# Mutations in a nanobody designed against a Desulfotignum response regulator

Target, a response regulator receiver domain-containing protein from Desulfotignum: MIYAVLAAKDKQTFEKMAGVLQQSPMDIQWTDTGKSVLERISRAGEKGEKIDLVIMDETLADMTGRELVEQVTMTSPMTSCVAVSTLSADEFHETYEGYGVLMQLPPAPDAESGEKLVAILKKLNLIVI

Starting nanobody: QVQLQESGGGTVQPGGSLKLSCSAAPEIFSRFAIVGWFRQAPGQEREFVAGINLKRDKTYYADSVKGRFTISRDNAMNAVYLQMNSVKAEDTAVYYCAARGKDVEYVAFELNVYWGQGTQVTVSS

Predicted complex (target, then binder):
């Protein structure tokens, strides 16, 4: 079971991608602020649980996705991130280097984006140990 | 094994100060993007204390330590420091340094986190 938080100002932003993700053993929670993401991570830690994955839109209600990635990676280094960005692939790599980001998502990610993410998550599980 | 070396732990009185150090070999330290301090008190989960983004020189603090602790870096010494001022009993914990490397193979992200062995800080009442 993978515990994921999807962060976007509009819940519908990730709707198509989430439909694909829900076909895997994944618990998906939604929120519209970066502060709520960080609070959820903190509360899970207090219960001895973890948030495995945060998927964030480029802009949230209270901060940018870039700012959120940095804070999640800094405060919860075992949590993986997936970020929406309009940057070119080279600019994305340069901007997000070292922050535990699994992939870049296009705006309004679709079913194909979901399939690519599931493939990456499966690959990481196959590399364990 | 990549080794972070923590030092500076010990016993300090409430209201006192202590400086922790986290260092690595130059060729290892040059690969770090983020360095952070975490702590774990007995019976508690490990919690974030402070962190620094070495590329942007931007710092982050847990609310419980803001205004009392300062994280800094020294590139000449290949070290990151945690200056602990106005310490309280609740600051008693094992303090761990952690670093995340610059090298981003998207499959290897979780493998790029390096932890130190921990250093004990005890605030005596």
């Amino acid at each position: 079971m993978i515990y994921a938080v999807l962060a976007a100002k509009d819940k519908q932003t990730f709707e198509k991608m989430a439909g694909v993700l829900q076909q895997s053993p994944m618990d998906i929670q939604w929120t519209d602020t970066g502060k709520s993401v960080l609070e959820r991570i903190s509360r899970a830690g207090e219960k001895g649980e973890k948030i495995d994955l945060v998927i964030m839109d480029e802009t949230l209600a209270d901060m940018t996705g870039r700012e959120l990635v940095e804070q999640v990676t800094m405060t919860s280094p075992m949590t993986s991130c997936v970020a929406v960005s309009t940057l070119s692939a080279d600019e994305f790599h340069e901007t997000y280097e070292g922050y535990g980001v699994l992939m870049q998502l296009p705006p309004a990610p679709d079913a194909e984006s979901g399939e690519k993410l599931v493939a990456i998550l499966k690959k990481l599980n196959l590399i364990v140990i | 094994q990549v080794q972070l070396q923590e030092s500076g732990g010990g016993t300090v009185q409430p209201g006192g100060s202590l400086k922790l150090s986290c260092s690595a070999a130059p060729e290892i330290f040059s690969r770090f993007a983020i360095v952070g301090w975490f702590r774990q008190a007995p019976g508690q989960e490990r919690e974030f204390v402070a962190g620094i983004n070495l590329k942007r020189d931007k710092t982050y603090y847990a609310d419980s330590v803001k205004g009392r602790f300062t994280i800094s870096r020294d590139n000449a010494m290949n070290a990151v420091y945690l200056q602990m001022n106005s310490v309280k009993a609740e600051d008693t914990a094992v303090y761990y340094c952690a670093a995340r490397g610059k090298d981003v193979e998207y499959v290897a992200f979780e493998l790029n986190v390096y932890w130190g062995q921990g250093t004990q800080v005890t605030v005596s009442s």

The site centers on two target segments: a helix and adjoining loop spanning Glu70 to Pro77, and a glycine-rich loop spanning Glu97 to Leu102. Numbering is sequential along each chain, and residues belong to the nanobody unless assigned to the target. All structures and effects on binding are computed rather than measured.

## 1. Tyr60 to Asn, Arg100 to Ser

Tyr60 in CDR2 hydrogen-bonds to target Glu70, while Arg100 in CDR3 lies against the glycine-rich loop and bonds to the backbone of target Pro77. Replacing both is predicted to diminish binding. The mutant cannot be placed reliably, but its shorter side chains may fall short of these partners.

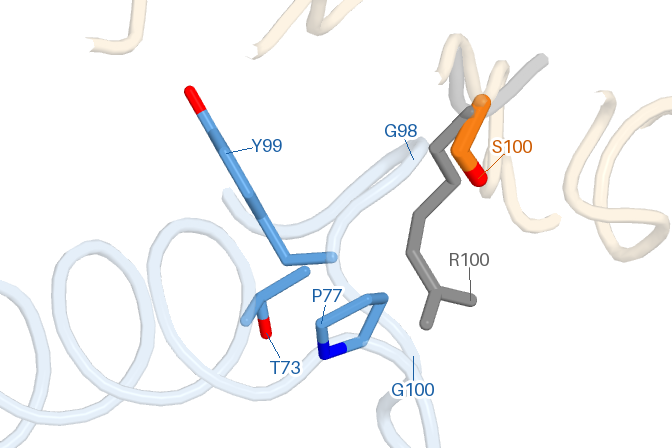
Arg100 (gray) to Ser (orange), with target residues including Pro77 and Tyr99 in blue. In every panel, a dashed line is a polar contact in that particular model; only those that persist from model to model count as bonds in the text.

## 2. Arg100 to Asn, Val104 to Ser

Arg100 again gives up the side chain that reaches target Pro77, this time alongside CDR3's Val104, which grazes target His93 and Glu97. The mutant is expected to be a weaker binder. Its position is too uncertain to assign contacts, and the starting design stays.

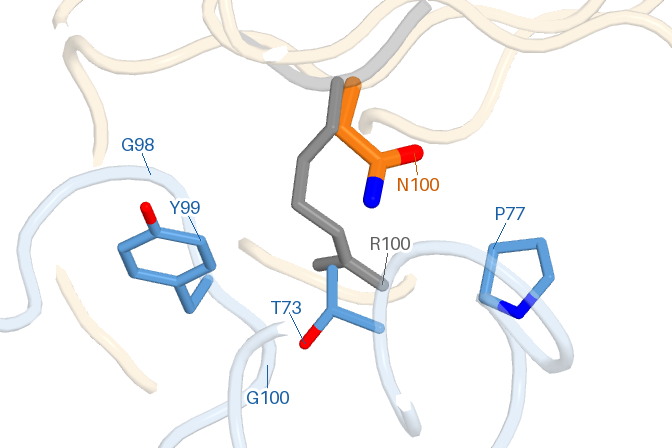
Arg100 to Asn, with target Thr73, Pro77 and Tyr99.

## 3. Gly51 to Thr, Leu111 to Ile

Gly51 in CDR2 hardly reaches target Met74, and Leu111 in CDR3 has no lasting contact. The pair is predicted to boost binding greatly, giving the best design so far. In a shifted pose, Thr51 packs against target Met74 and hydrogen-bonds to its backbone, while Ile111 meets target Leu102. These gains may outweigh Asn53's lost bonds to target Glu70 and Tyr99, though neither mutation can be credited alone.

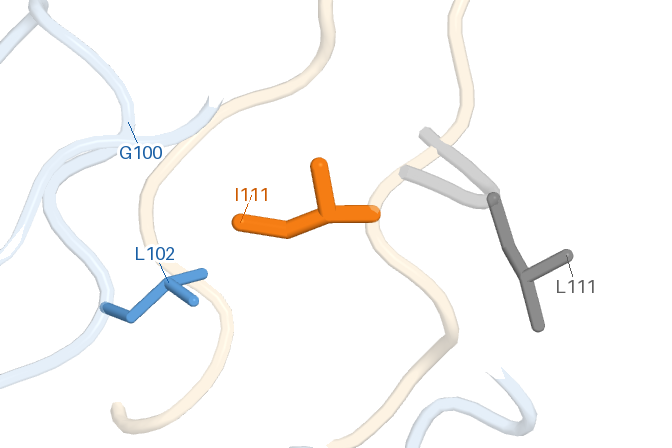
Leu111 to Ile, with target Gly100 and Leu102.

## 4. Thr51 to Gly, Glu105 to Pro

Thr51 holds target Met74, and Glu105 in CDR3 rests on target Met103. The change is computed to be unfavorable. Gly51 only brushes the methionine, and Pro105 lies against target His93. Losing threonine's bond and packing is a plausible cause, although proline may also constrain the loop.

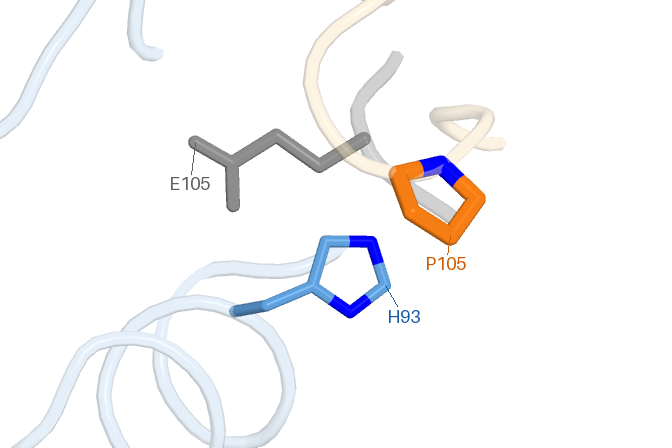
Glu105 to Pro, with target His93.

## 5. Thr51 to Leu, Asn53 to Tyr

Both CDR2 residues touch target Met74, and Asn53 also bonds to the backbone of target Gly98. Their replacement is predicted to impair binding severely. No dependable pose emerges; the larger side chains may crowd the site, and leucine lacks threonine's hydroxyl.

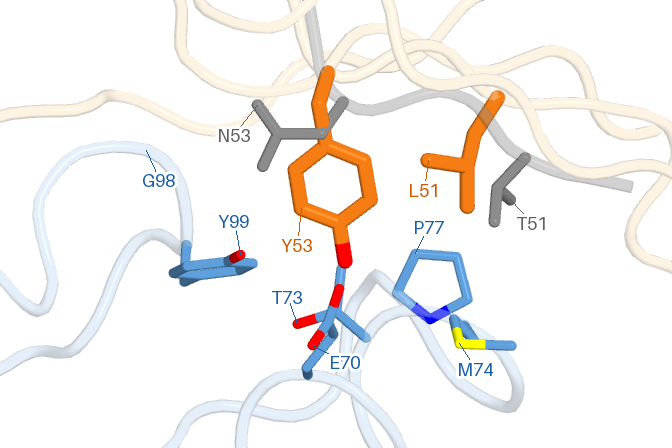
Thr51 to Leu and Asn53 to Tyr, with target Met74, Gly98 and Tyr99.

## 6. Ala33 to Gly, Lys102 to Thr

Ala33 in CDR1 sits against target Gly98, while Lys102 in CDR3 skims target Gly100. This mutant is expected to be a much stronger binder, and both mutations are carried forward. Gly33 makes little contact, but Thr102 forms backbone-to-backbone hydrogen bonds with target Gly98, Tyr99 and Gly100, and its hydroxyl bonds to the target Gly98 backbone. Removing alanine's methyl group may let the main chains approach, with threonine supporting their pairing.

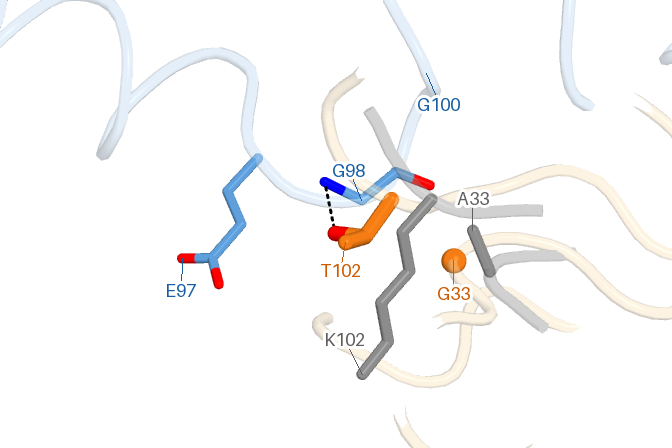
Ala33 to Gly and Lys102 to Thr, with target Glu97, Gly98 and Gly100.

## 7. Arg100 to His, Asn112 to Ser

Arg100 now bonds to target Ser80 and the backbones of target Pro77, Tyr99 and Gly100. Asn112 in CDR3 lightly touches target Leu124. Mutating both is computed to be highly unfavorable. His100 packs against target Pro77 and Gly100 without those bonds, and Ser112 has no steady partner. Histidine probably lacks the reach to reproduce arginine's network.

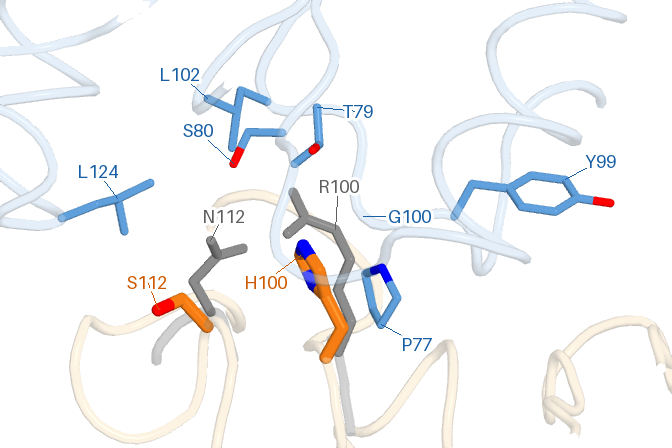
Arg100 to His and Asn112 to Ser, with target Pro77, Ser80 and Leu124.

## 8. Thr102 to Lys, Glu110 to Gly

Thr102 pairs with the target's glycine-rich loop, and Glu110 in CDR3 grazes target Leu124. Predicted binding is essentially unchanged, and the mutant is not kept. Lys102 preserves backbone bonds to target Gly98 and Gly100, while Lys55 gains a salt bridge to target Glu97. Pairing thus appears not to require threonine, suggesting that Gly33 contributes in mutant 6.

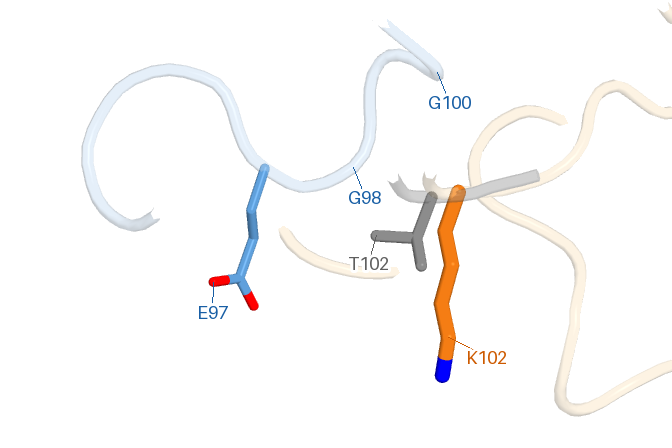
Thr102 to Lys, with target Glu97, Gly98 and Gly100.

## 9. Tyr60 to Asn, Arg100 to Gly

Tyr60 covers target Glu70, Met74 and Thr75, while Arg100 bridges both target loops. The substitutions are predicted to diminish binding sharply. The complex cannot be modelled with confidence, but glycine has no side chain to replace arginine's and may also loosen CDR3.

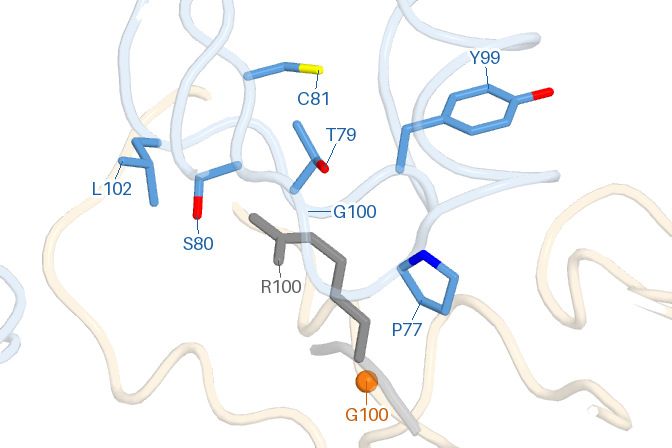
Arg100 to Gly, with target Pro77, Ser80 and Tyr99.

## 10. Tyr60 to Ile, Arg100 to Thr

The same residues, which bond to target Glu70 and the loop backbones respectively, become beta-branched. Binding is predicted to stay about level, so the best design so far stands. Ile60 packs against target Met74 and Thr100 against target Pro77, without the former hydrogen bonds. This packing, plus new contacts such as Phe38 with target Thr75 and Lys58 with target Met74, may compensate.

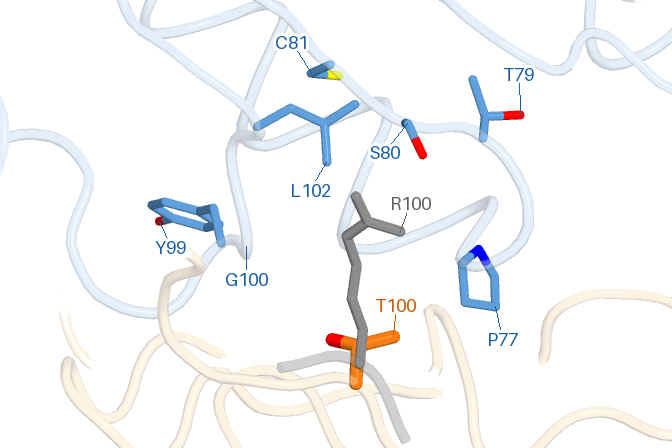
Arg100 to Thr, with target Pro77, Ser80 and Gly100.

## 11. Thr102 to Val, Tyr106 to Arg

Thr102 bonds along target Gly98 to Gly100, and Tyr106 in CDR3 leans on target His93. A weaker binder is expected from these mutations. Val102, though shaped like threonine, loses the hydrogen bonds, and Arg106 finds no stable contact. Either loss could be responsible.

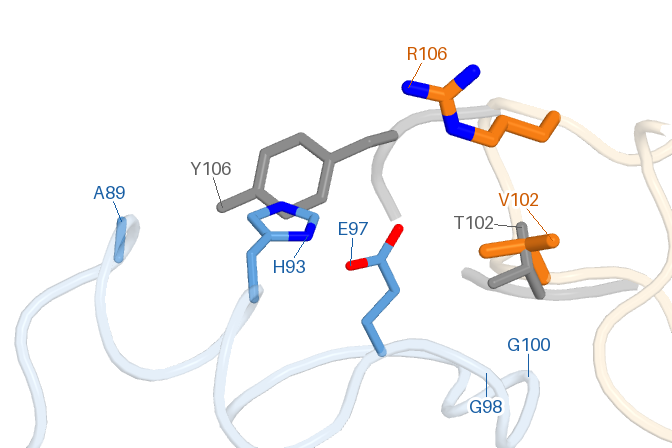
Thr102 to Val and Tyr106 to Arg, with target His93, Gly98 and Gly100.

## 12. Thr102 to Tyr, Phe109 to Ile

The backbone-pairing Thr102 changes together with CDR3's Phe109, which rests on target Lys123. The combination is predicted to impair binding. Tyr102 only skims target Glu97 and Gly98, and Ile109 scarcely meets target Leu102. The tyrosine ring may be too bulky for close main-chain pairing.

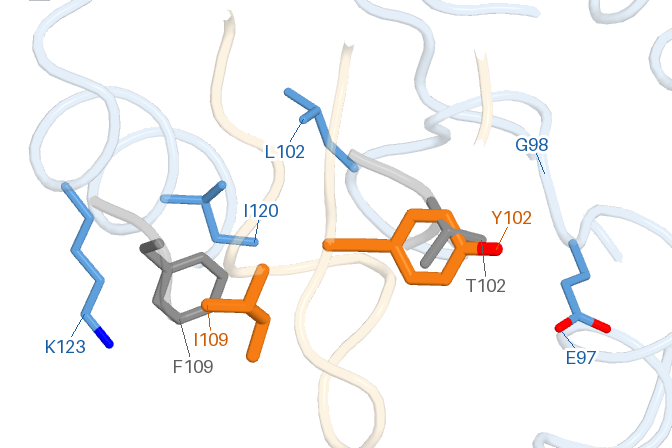
Thr102 to Tyr and Phe109 to Ile, with target Gly98, Leu102 and Lys123.

## 13. Tyr60 to Arg, Thr102 to Tyr

Tyr60 engages the target helix at Glu70, and Thr102 the glycine-rich loop. This exchange is computed to be strongly unfavorable. The pose shifts, Arg60 keeps only target Met74, and Tyr102 has no persistent contact. Disturbing both segments at once may explain the size of the effect.

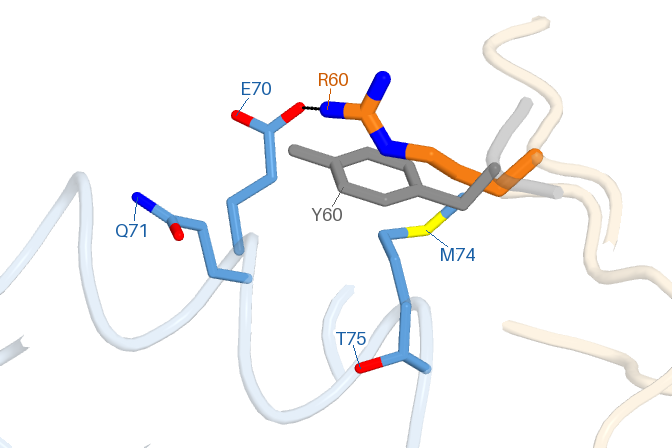
Tyr60 to Arg, with target Glu70, Met74 and Thr75.

## 14. Phe109 to Trp, Asn112 to Val

Phe109 contacts target Lys123, whereas Asn112 just reaches target Leu124. The mutations are predicted to improve binding, and both are retained. Trp109 has no steady target contact, but Val112 packs against target Leu126, and framework Glu45 regains target Glu46. The added hydrophobic contact may help, although an indirect effect of tryptophan remains possible.

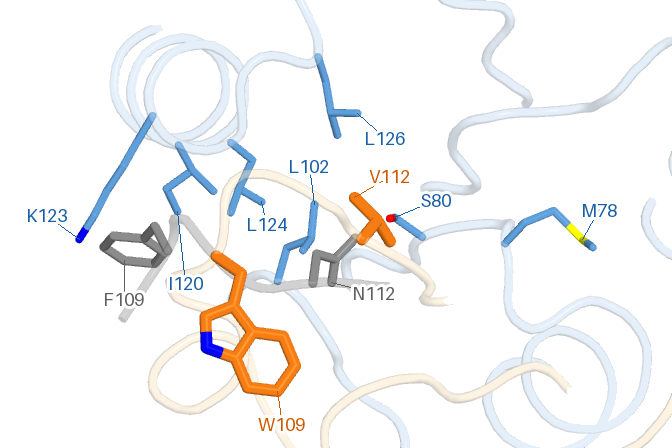
Phe109 to Trp and Asn112 to Val, with target Lys123, Leu124 and Leu126.

## 15. Thr59 to Met, Gly101 to Leu

Thr59 in CDR2 brushes target Met74, and Gly101 in CDR3 brushes target Tyr99 and Gly100. The computed effect is roughly neutral, and neither mutation is adopted. Met59 has no lasting partner and Leu101 remains marginal, suggesting that the extra bulk adds little to the interface.

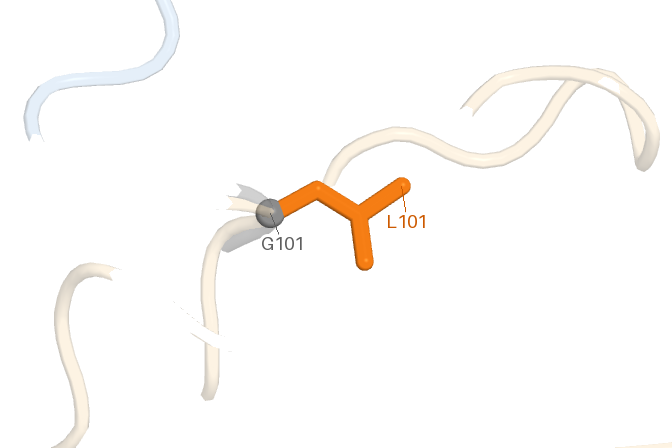
Gly101 to Leu, with no target residue near enough to be drawn.

## 16. Asn53 to Ser, Arg100 to Ser

Asn53 bonds to the backbone of target Gly98, and Arg100 to both target loops. Shortening them is predicted to diminish binding greatly. In a shifted pose, Ser53 retains only its packing against target Met74, Ser100 disengages, and Thr102 loses its bond to target Gly100. Serine is probably too short to preserve this network.

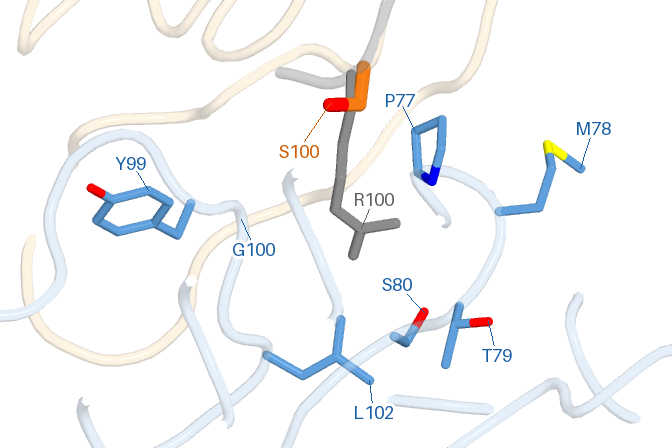
Arg100 to Ser, with target Pro77, Ser80 and Tyr99.

## The final design and what the target favors

Mutant 14 is the best overall and is expected to be a much stronger binder than the start. It carries Gly33, Thr51, Thr102, Trp109, Ile111 and Val112.

Final sequence: QVQLQESGGGTVQPGGSLKLSCSAAPEIFSRFGIVGWFRQAPGQEREFVATINLKRDKTYYADSVKGRFTISRDNAMNAVYLQMNSVKAEDTAVYYCAARGTDVEYVAWEIVVYWGQGTQVTVSS

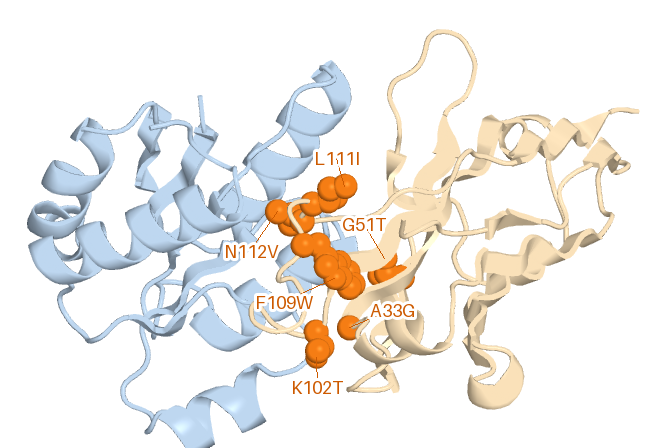
The final complex, with the target pale blue, the nanobody pale orange and side chains that differ from the start as orange spheres.

The predictions favor a binder that hydrogen-bonds to the target's exposed backbone and surrounds those bonds with packing. At the target helix, they favor a compact hydroxyl-bearing side chain at 51, with Ile34, Asn53 and Tyr60 gathered around target Met74 and Tyr60 bonding to target Glu70. At the loops, they favor a long hydrogen-bond donor, arginine, at 100, and main-chain pairing at 102, which threonine or lysine provides alongside Gly33. Nonpolar residues complete the surface: Phe38, Val113 and Trp115 cover target Pro77 and Met78, and Val112 meets target Leu126.

Because mutations come in pairs, individual preferences remain inferences. The predictions argue against enlarging 51 and 53 together, against valine or tyrosine at 102, and against serine, asparagine, glycine or histidine at 100. Mutants with asparagine or arginine at 60 also fare poorly. Ile60 with Thr100 is tolerated, suggesting that hydrogen bonds there can be given up when enough packing takes their place.